Recognition of a DUF6953 family protein by a nanobody

The surface covered by the nanobody lay mostly on helices near the amino terminus of its target, a DUF6953 family protein from Hyphomicrobiales. It was rich in acidic side chains, with lysines, histidines and a few hydrophobic residues among them. Every structure and every effect on binding described here was computed, and none was measured.

Target sequence: MAEADIDKQDGEHSVFEKAAKWMHEALQEKGYLDQGVAVASIRRLFGQDVTYQNENGNLAISKKVLKLFKKLTEDDFVWDKSDRAWKKRTARHKPGRQQD

Starting nanobody sequence: EVQLVESGGGLVQAGESLRLSCAASGSRHKFYSEGWYRQPPGKQREGVAAITFNGSTKYAESVKGRFAISKANAKNTVYLQMNSLRPEDTAVYYCKVSLVFRKYWGQGTQVTVSS

Modelled complex:
Amino acid sequence: MAEADIDKQDGEHSVFEKAAKWMHEALQEKGYLDQGVAVASIRRLFGQDVTYQNENGNLAISKKVLKLFKKLTEDDFVWDKSDRAWKKRTARHKPGRQQD
Amino acid sequence: EVQLVESGGGLVQAGESLRLSCAASGSRHKFYSEGWYRQPPGKQREGVAAITFNGSTKYAESVKGRFAISKANAKNTVYLQMNSLRPEDTAVYYCKVSLVFRKYWGQGTQVTVSS
């Protein structure tokens, strides 16, 4: 049977890939993505496998998701440690992802 | 918000090639997927080709080996290279782009292939 609906791409991407891409889209949209908002959002949208409970008992984004997200965002965005959020890179930022 | 502008359509003879372009404007997005659809005269719109954010591609069986989808992220543009065109490829061609949960369509561009 010829495939009539090429935009039906379910099953080509894992929930980890979709979660990472969703985070990328959210960050692109607002220029800012709070870590707490991100973890709660992807858990709700994609299920519990995209998160885990860390050693401190806090909900965290799966390392698989973070690896894919890092690849998608390249050098366009930074991690702001003080705000615990990703932000759009500006001329004031240092090289690399992590900022004070 | 996102606006799509198709170009590159026209009238060609069977066996010739055309390249369609679809430029996205409004906001600068790296989309979840980008694709081409076509609506032949008197028929329902059908999928032609798609490319996802990871570079994976998918083609309708009727166009495999003749059509190639590609994109230029720096220009926010997706292309459809159409080779060895046939009269049955005659249709209005639409581009479509998607975010994980949202979809956007172009207005369409006419491609007519004469025998």
């Amino acid at each position: 049977m010829a495939e009539a609906d090429i935009d039906k791409q379910d099953g080509e991407h894992s929930v980890f890939e979709k979660a990472a891409k969703w985070m990328h889209e959210a960050l692109q949209e607002k220029g800012y993505l709070d870590q707490g908002v991100a973890v709660a959002s992807i858990r709700r949208l994609f299920g519990q496998d995209v998160t885990y409970q860390n050693e401190n008992g806090n909900l965290a984004i799966s390392k698989k998701v973070l690896k894919l997200f890092k690849k998608l965002t390249e050098d366009d965005f930074v991690w702001d440690k003080s705000d615990r959020a990703w932000k759009k890179r500006t001329a004031r930022h240092k090289p690399g992802r992590q900022q004070d | 918000e996102v606006q799509l502008v198709e170009s590159g359509g026209g009238l060609v003879q069977a066996g010739e090639s055309l390249r369609l372009s679809c430029a996205a404007s409004g906001s600068r997005h790296k989309f979840y997927s980008e694709g081409w659809y076509r609506q032949p005269p008197g028929k329902q719109r059908e999928g032609v080709a798609a490319i996802t954010f990871n570079g994976s591609t998918k083609y309708a069986e009727s166009v495999k080996g003749r059509f190639a989808i590609s994109k230029a992220n720096a220009k926010n543009t997706v292309y459809l290279q159409m080779n060895s065109l046939r009269p049955e490829d005659t249709a209005v061609y639409y581009c479509k782009v998607s975010l994980v949960f949202r979809k956007y369509w172009g207005q369409g561009t006419q491609v007519t292939v004469s025998s």

Residues were numbered sequentially along each chain, without an antibody numbering scheme. In the starting model, the binder's CDR1 lay against target residues H13, K21 and H24, its CDR2 reached from I6 to L72, and its CDR3 met W22, E25, L45 and F46. Each mutant was made from the best design so far, called the reference, and compared with it.

H29Y was predicted to weaken binding greatly. In the starting design, this CDR1 histidine only grazed the target's Q28 and E29, and with tyrosine in its place no reliable model of the complex emerged. The sparse original contacts did not explain so large a loss, and the starting design remained the reference.

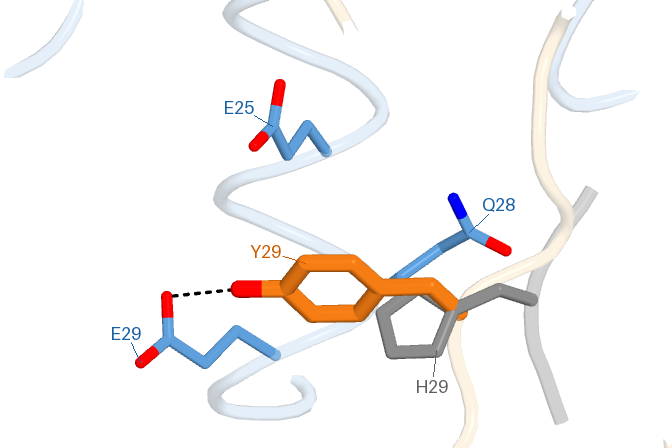
H29Y beside target residues E25, Q28 and E29, with the old side chain in gray, the new one in orange and the target in blue. Each close-up shows one of several predicted models, with close polar atoms joined by dashes; the text counts only contacts that most of the models share.

Y32F/A50G/L99K gave a predicted gain and became the reference. In CDR1, Y32 had hydrogen-bonded to the target's H13 and rested against H13 and K21. F32 lacked the hydroxyl for that bond but packed more broadly, against D10, H13, K18 and K21. In CDR2, A50 had touched the target's I6, whereas G50 only brushed I6 and Q9. In CDR3, K99 lay against the target's E25 as leucine had, bringing a positive charge to an acidic area. Elsewhere, binder S33 gained a hydrogen bond to D10, T52 met Q9 and S56 made a backbone hydrogen bond with Q9, while N54 lost its bond to E17. The binder may have settled more snugly along this stretch, but no single substitution could be credited.

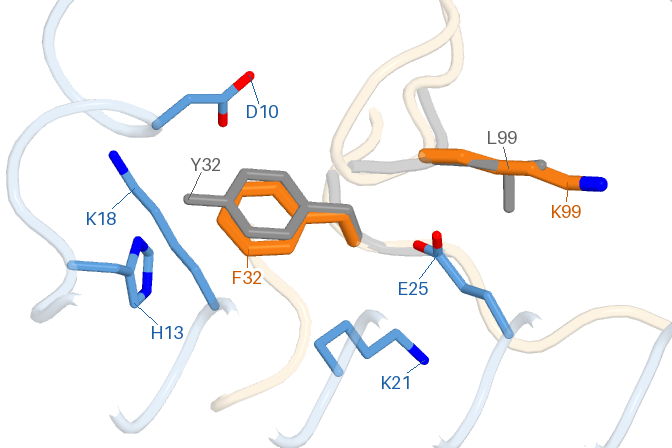
Y32F and L99K with target residues D10, H13, K18, K21 and E25.

F32R/T52R/S56L was predicted to impair binding severely. The binder's F32 and T52 had both packed against the target's H13, and T52 and S56 had both engaged Q9. The mutant had no dependable bound orientation. Two long cations and a leucine may have crowded this area, although their effects could not be separated.

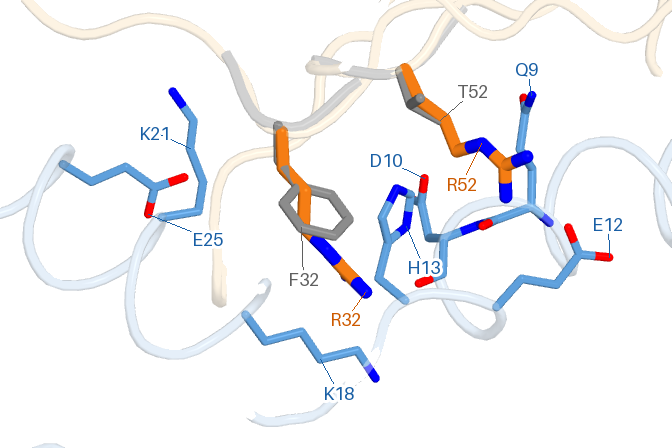
F32R and T52R, laid onto the reference pose, with target residues Q9, D10, E12, H13, K18, K21 and E25.

F32L brought a predicted loss. Leucine kept the contacts with the target's D10, H13 and K21 but no longer reached K18. Binder F53 exchanged K21 for E17, and the backbone hydrogen bonds linking K30 to target Q28 and S56 to target Q9 disappeared. New contacts from binder S33 to Q9 and S98 to D10 evidently did not compensate. Hydrophobicity alone thus seemed insufficient at position 32, where a flat ring may better cover the hydrocarbon stems of the target's lysines.

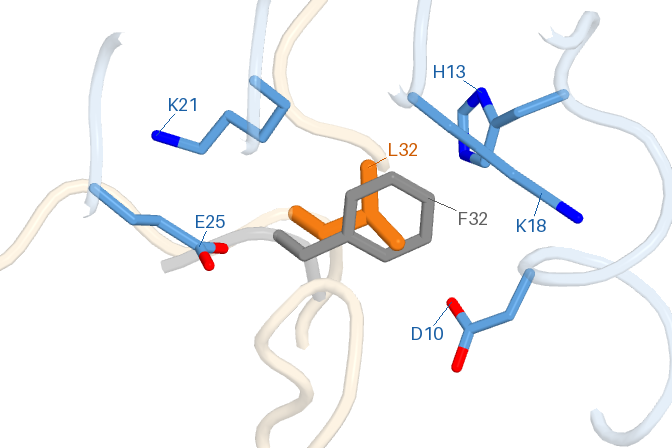
F32L with target residues D10, H13, K18, K21 and E25.

For R28Q/F31Q/K99H, the predicted loss was large. The binder's R28 and F31 had made only glancing contact with the target's Q28 and K21, respectively, while K99 had lain against E25. No convincing complex was obtained. The mutant gave up two positive charges facing an acidic target, as well as an aromatic ring in CDR1, and any of these changes could have mattered.

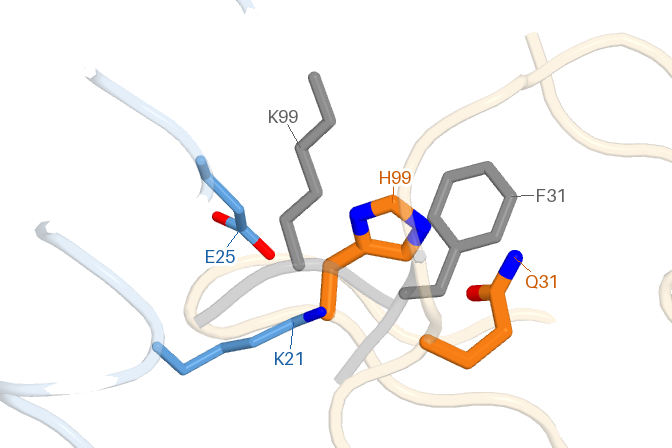
K99H and F31Q with target residues K21 and E25.

H29I was predicted to weaken binding sharply. Histidine had lightly touched the target's Q28, whereas isoleucine found no stable partner and the binder shifted. Binder K30 lost its backbone hydrogen bonds to K21 and Q28 and its packing on H24, although it gained a salt bridge to D76, and F31 came to rest against the target's H24 and Q28. A side chain that branches close to the backbone and cannot form hydrogen bonds may have suited neither the loop nor this polar edge of the site.

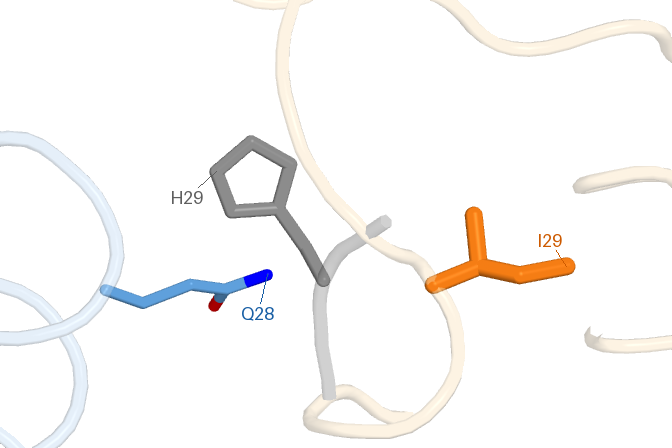
H29I beside target residue Q28.

F32L/G50I/F101S also produced a large predicted loss, and the binder could not be placed with confidence. F32L had been unfavorable alone. In addition, G50I introduced bulk near the target's I6 and Q9, and F101S removed the CDR3 ring that had packed against W22, L45 and F46. A small polar serine would be a poor cover for that hydrophobic patch, but its share of the loss was unknown.

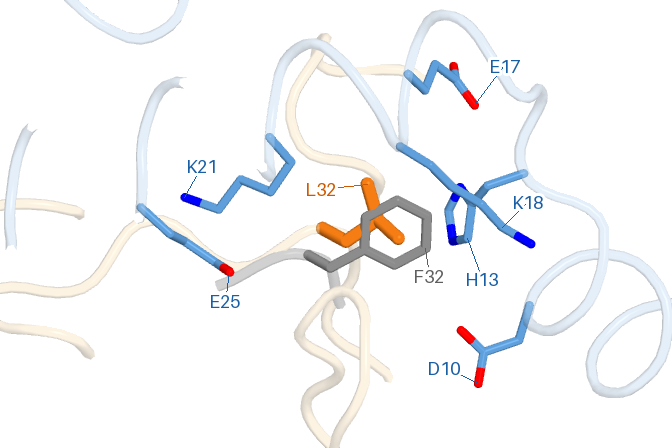
F32L, from F32L/G50I/F101S, with target residues D10, H13, E17, K18, K21 and E25.

F32R by itself was predicted to impair binding greatly. The phenylalanine contacts with the target's D10, H13, K18 and K21 gave way to no well-defined arrangement. Although D10 offered a negative charge, arginine would also have lain near K18 and K21, which probably repelled it. This substitution could have sufficed for the loss seen with F32R/T52R/S56L.

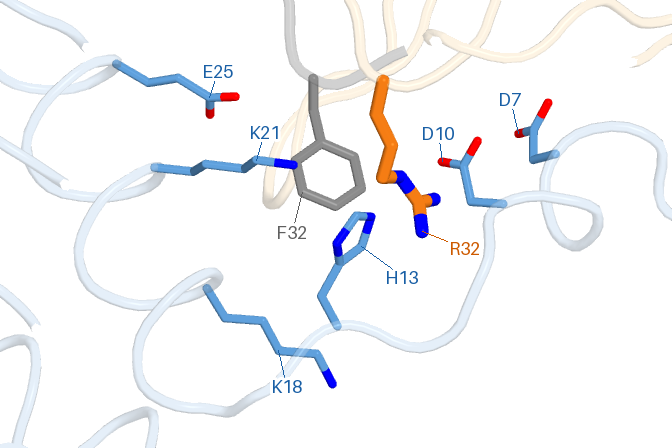
F32R with target residues D7, D10, H13, K18, K21 and E25.

F32H left predicted binding essentially unchanged, and the reference kept its phenylalanine. Histidine retained the target's K21 but left D10, H13 and K18 for H24 and E25, forming a hydrogen bond to H24. Binder H29 gained a hydrogen bond to the backbone of target Q28 and packed against E29. Binder K30 gained a salt bridge to D76 but lost its backbone bond to K21 and its contact with H24, and S33 lost its bond to D10. A flat, largely uncharged ring thus appeared acceptable here, with one set of contacts traded for another of similar value.

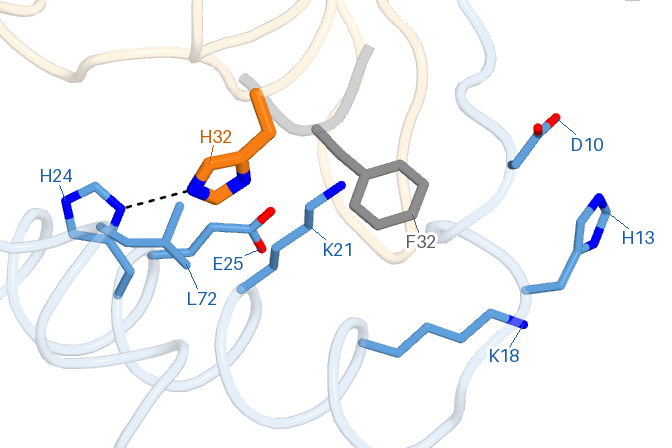
F32H with target residues D10, H13, K18, K21, H24, E25 and L72.

With F32K came a large predicted loss. As with arginine, no credible complex formed once the ring lying against the target's D10, H13, K18 and K21 was replaced. The agreement between the two cations suggested that the nearby lysines counted for more at this position than the target's overall acidity.

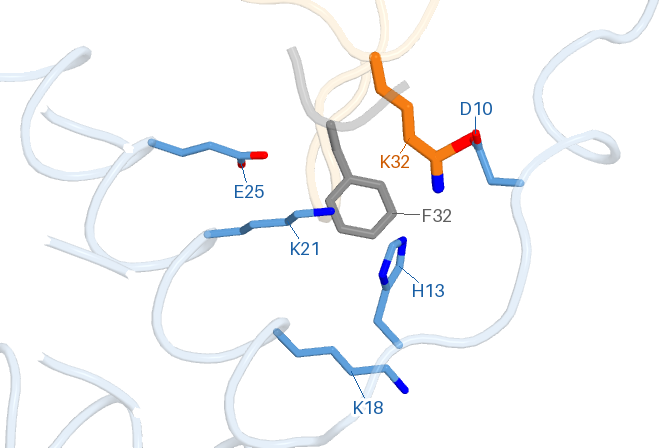
F32K with target residues D10, H13, K18, K21 and E25.

H29Y, now made in the Y32F/A50G/L99K background, was predicted to strengthen binding and was carried forward as the new reference. Where histidine had merely brushed the target's Q28, tyrosine packed against E25, Q28 and E29 and hydrogen-bonded to E29. Binder R28 and K30 also gained salt bridges to the target's D76. The longer ring and its hydroxyl seemed well matched to this polar end of the helix. The same substitution had brought a large predicted loss in the starting design, so its value depended on the background, perhaps because the earlier substitutions had changed how CDR1 was presented.

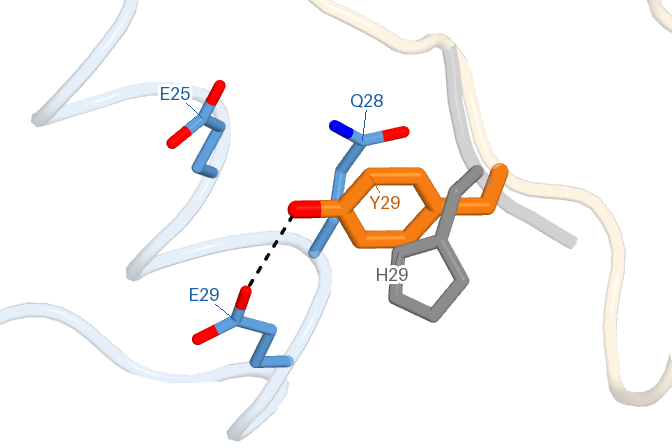
H29Y in the Y32F/A50G/L99K background, with target residues E25, Q28 and E29.

Y29I/G50A/S56N was predicted to weaken binding substantially. I29 kept none of the tyrosine's contacts, N56 lost the backbone hydrogen bond to the target's Q9, and A50 pressed against I6 and D7. The binder shifted, bringing S27 to the target's Q28, F31 to H24 and F32 to E25. Meanwhile, binder R28 lost its salt bridge to D76 and K30 lost its hold on K21 and H24. The shift recalled that seen with H29I, making isoleucine a plausible cause, although the CDR2 substitutions may have contributed.

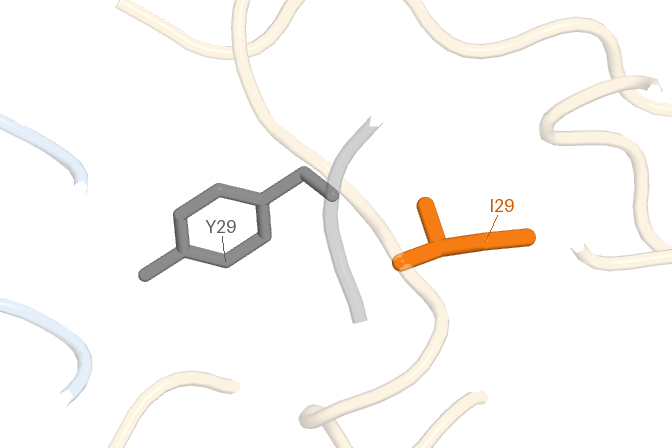
Y29I, with the old binder laid onto the new pose and no target residue close enough to be drawn.

S33T/T52S/F101P led to a large predicted loss, with no trustworthy bound model. Binder S33 had hydrogen-bonded to the target's D10, and T52 had packed against Q9 and H13. Their substitutions only added or removed a methyl group. F101P was more drastic, since it took the ring away from the target's W22, L45 and F46 and constrained the CDR3 backbone. It was the likeliest cause, but was not tested alone.

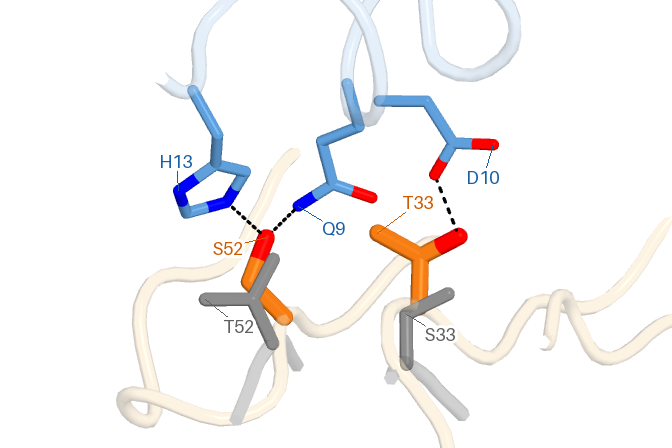
T52S and S33T with target residues Q9, D10 and H13.

V100D was predicted to impair binding severely. This CDR3 valine had nestled among the target's K21, W22, E25 and F46 and made a backbone hydrogen bond with E25, whereas the aspartate mutant found no settled position. Aspartate is similar in size, so the probable cost lay in burying a negative charge against aromatic rings and next to E25.

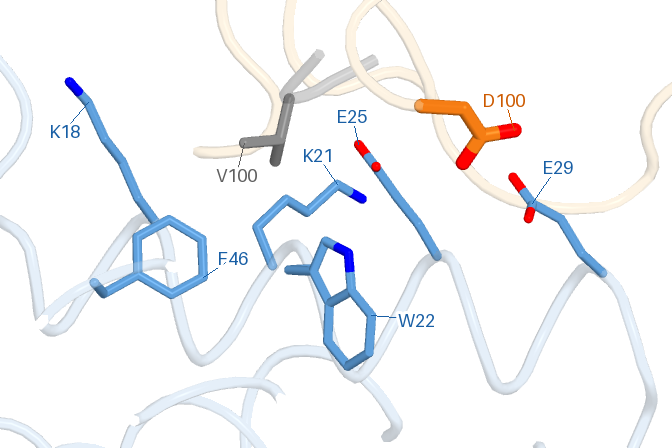
V100D, laid onto the reference pose, with target residues K18, K21, W22, E25, E29 and F46.

F31L caused a large predicted loss. Both phenylalanine and leucine only skimmed the target's K21, so direct contact did not account for it. However, binder Y29 lost its packing on E25 and its hydrogen bond to E29, and K99 lost a salt bridge to E29 that was present in the reference. The F31 ring may therefore have acted as an internal support, holding other binder residues in position.

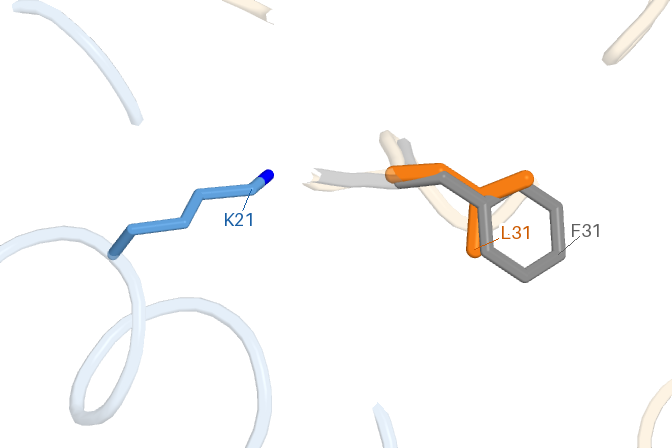
F31L beside target residue K21.

K99S was predicted to weaken binding considerably. Lysine had lain along the target's E25 and paired with E29, whereas serine hardly reached E25 and had no charge to offer. Binder Y29 also lost its hydrogen bond to E29, and F32 its contact with K18. Both length and positive charge probably helped at position 99, and their removal seemed to loosen CDR1 as well.

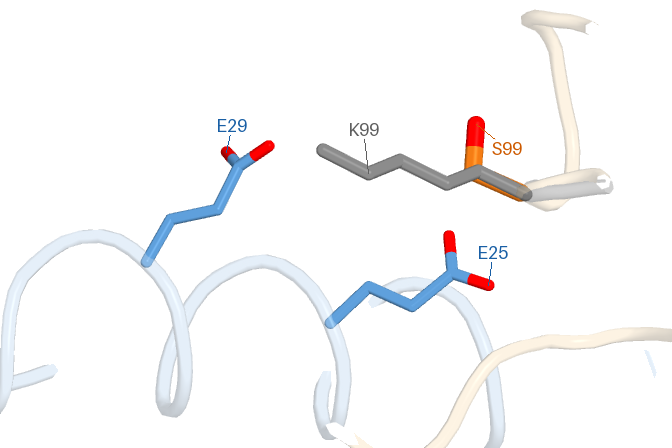
K99S with target residues E25 and E29.

The best design overall was H29Y/Y32F/A50G/L99K. It was predicted to bind much more strongly than the starting nanobody, and its interface was modelled with confidence.

Final nanobody sequence: EVQLVESGGGLVQAGESLRLSCAASGSRYKFFSEGWYRQPPGKQREGVAGITFNGSTKYAESVKGRFAISKANAKNTVYLQMNSLRPEDTAVYYCKVSKVFRKYWGQGTQVTVSS

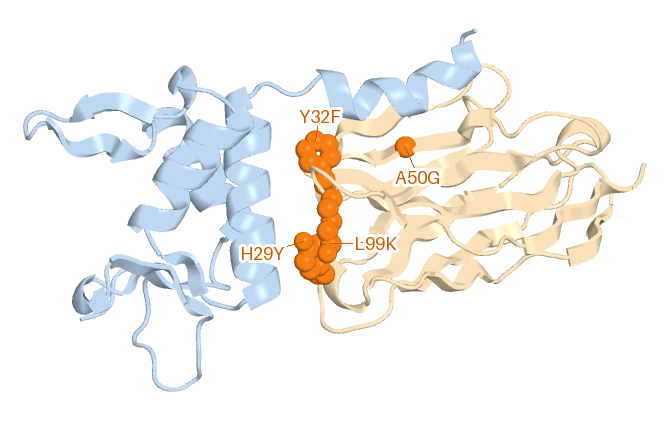
The final complex, with the target in pale blue, the binder in pale orange and the side chains that differ from the start as orange spheres.

The predictions favored a binder that covered the target's W22, L45 and F46 with hydrophobic side chains, here V100 and F101, although the evidence for F101 came only from combined substitutions. They favored an uncharged ring at binder position 32 against the target's K21, with phenylalanine and histidine about equal, and the retention of F31 despite its slight direct contact. The acidic edge at the target's E25 and E29 was best met by a long cation at position 99 and, once Y32F/A50G/L99K was in place, by tyrosine at position 29. In the final model, binder R28, K30, K58 and K96 paired with further target carboxylates, while S33 and S56 hydrogen-bonded to D10 and Q9, although none of these was varied alone. The predictions argued against a cation or leucine at position 32, isoleucine at 29, leucine at 31, serine at 99 and an acid at 100.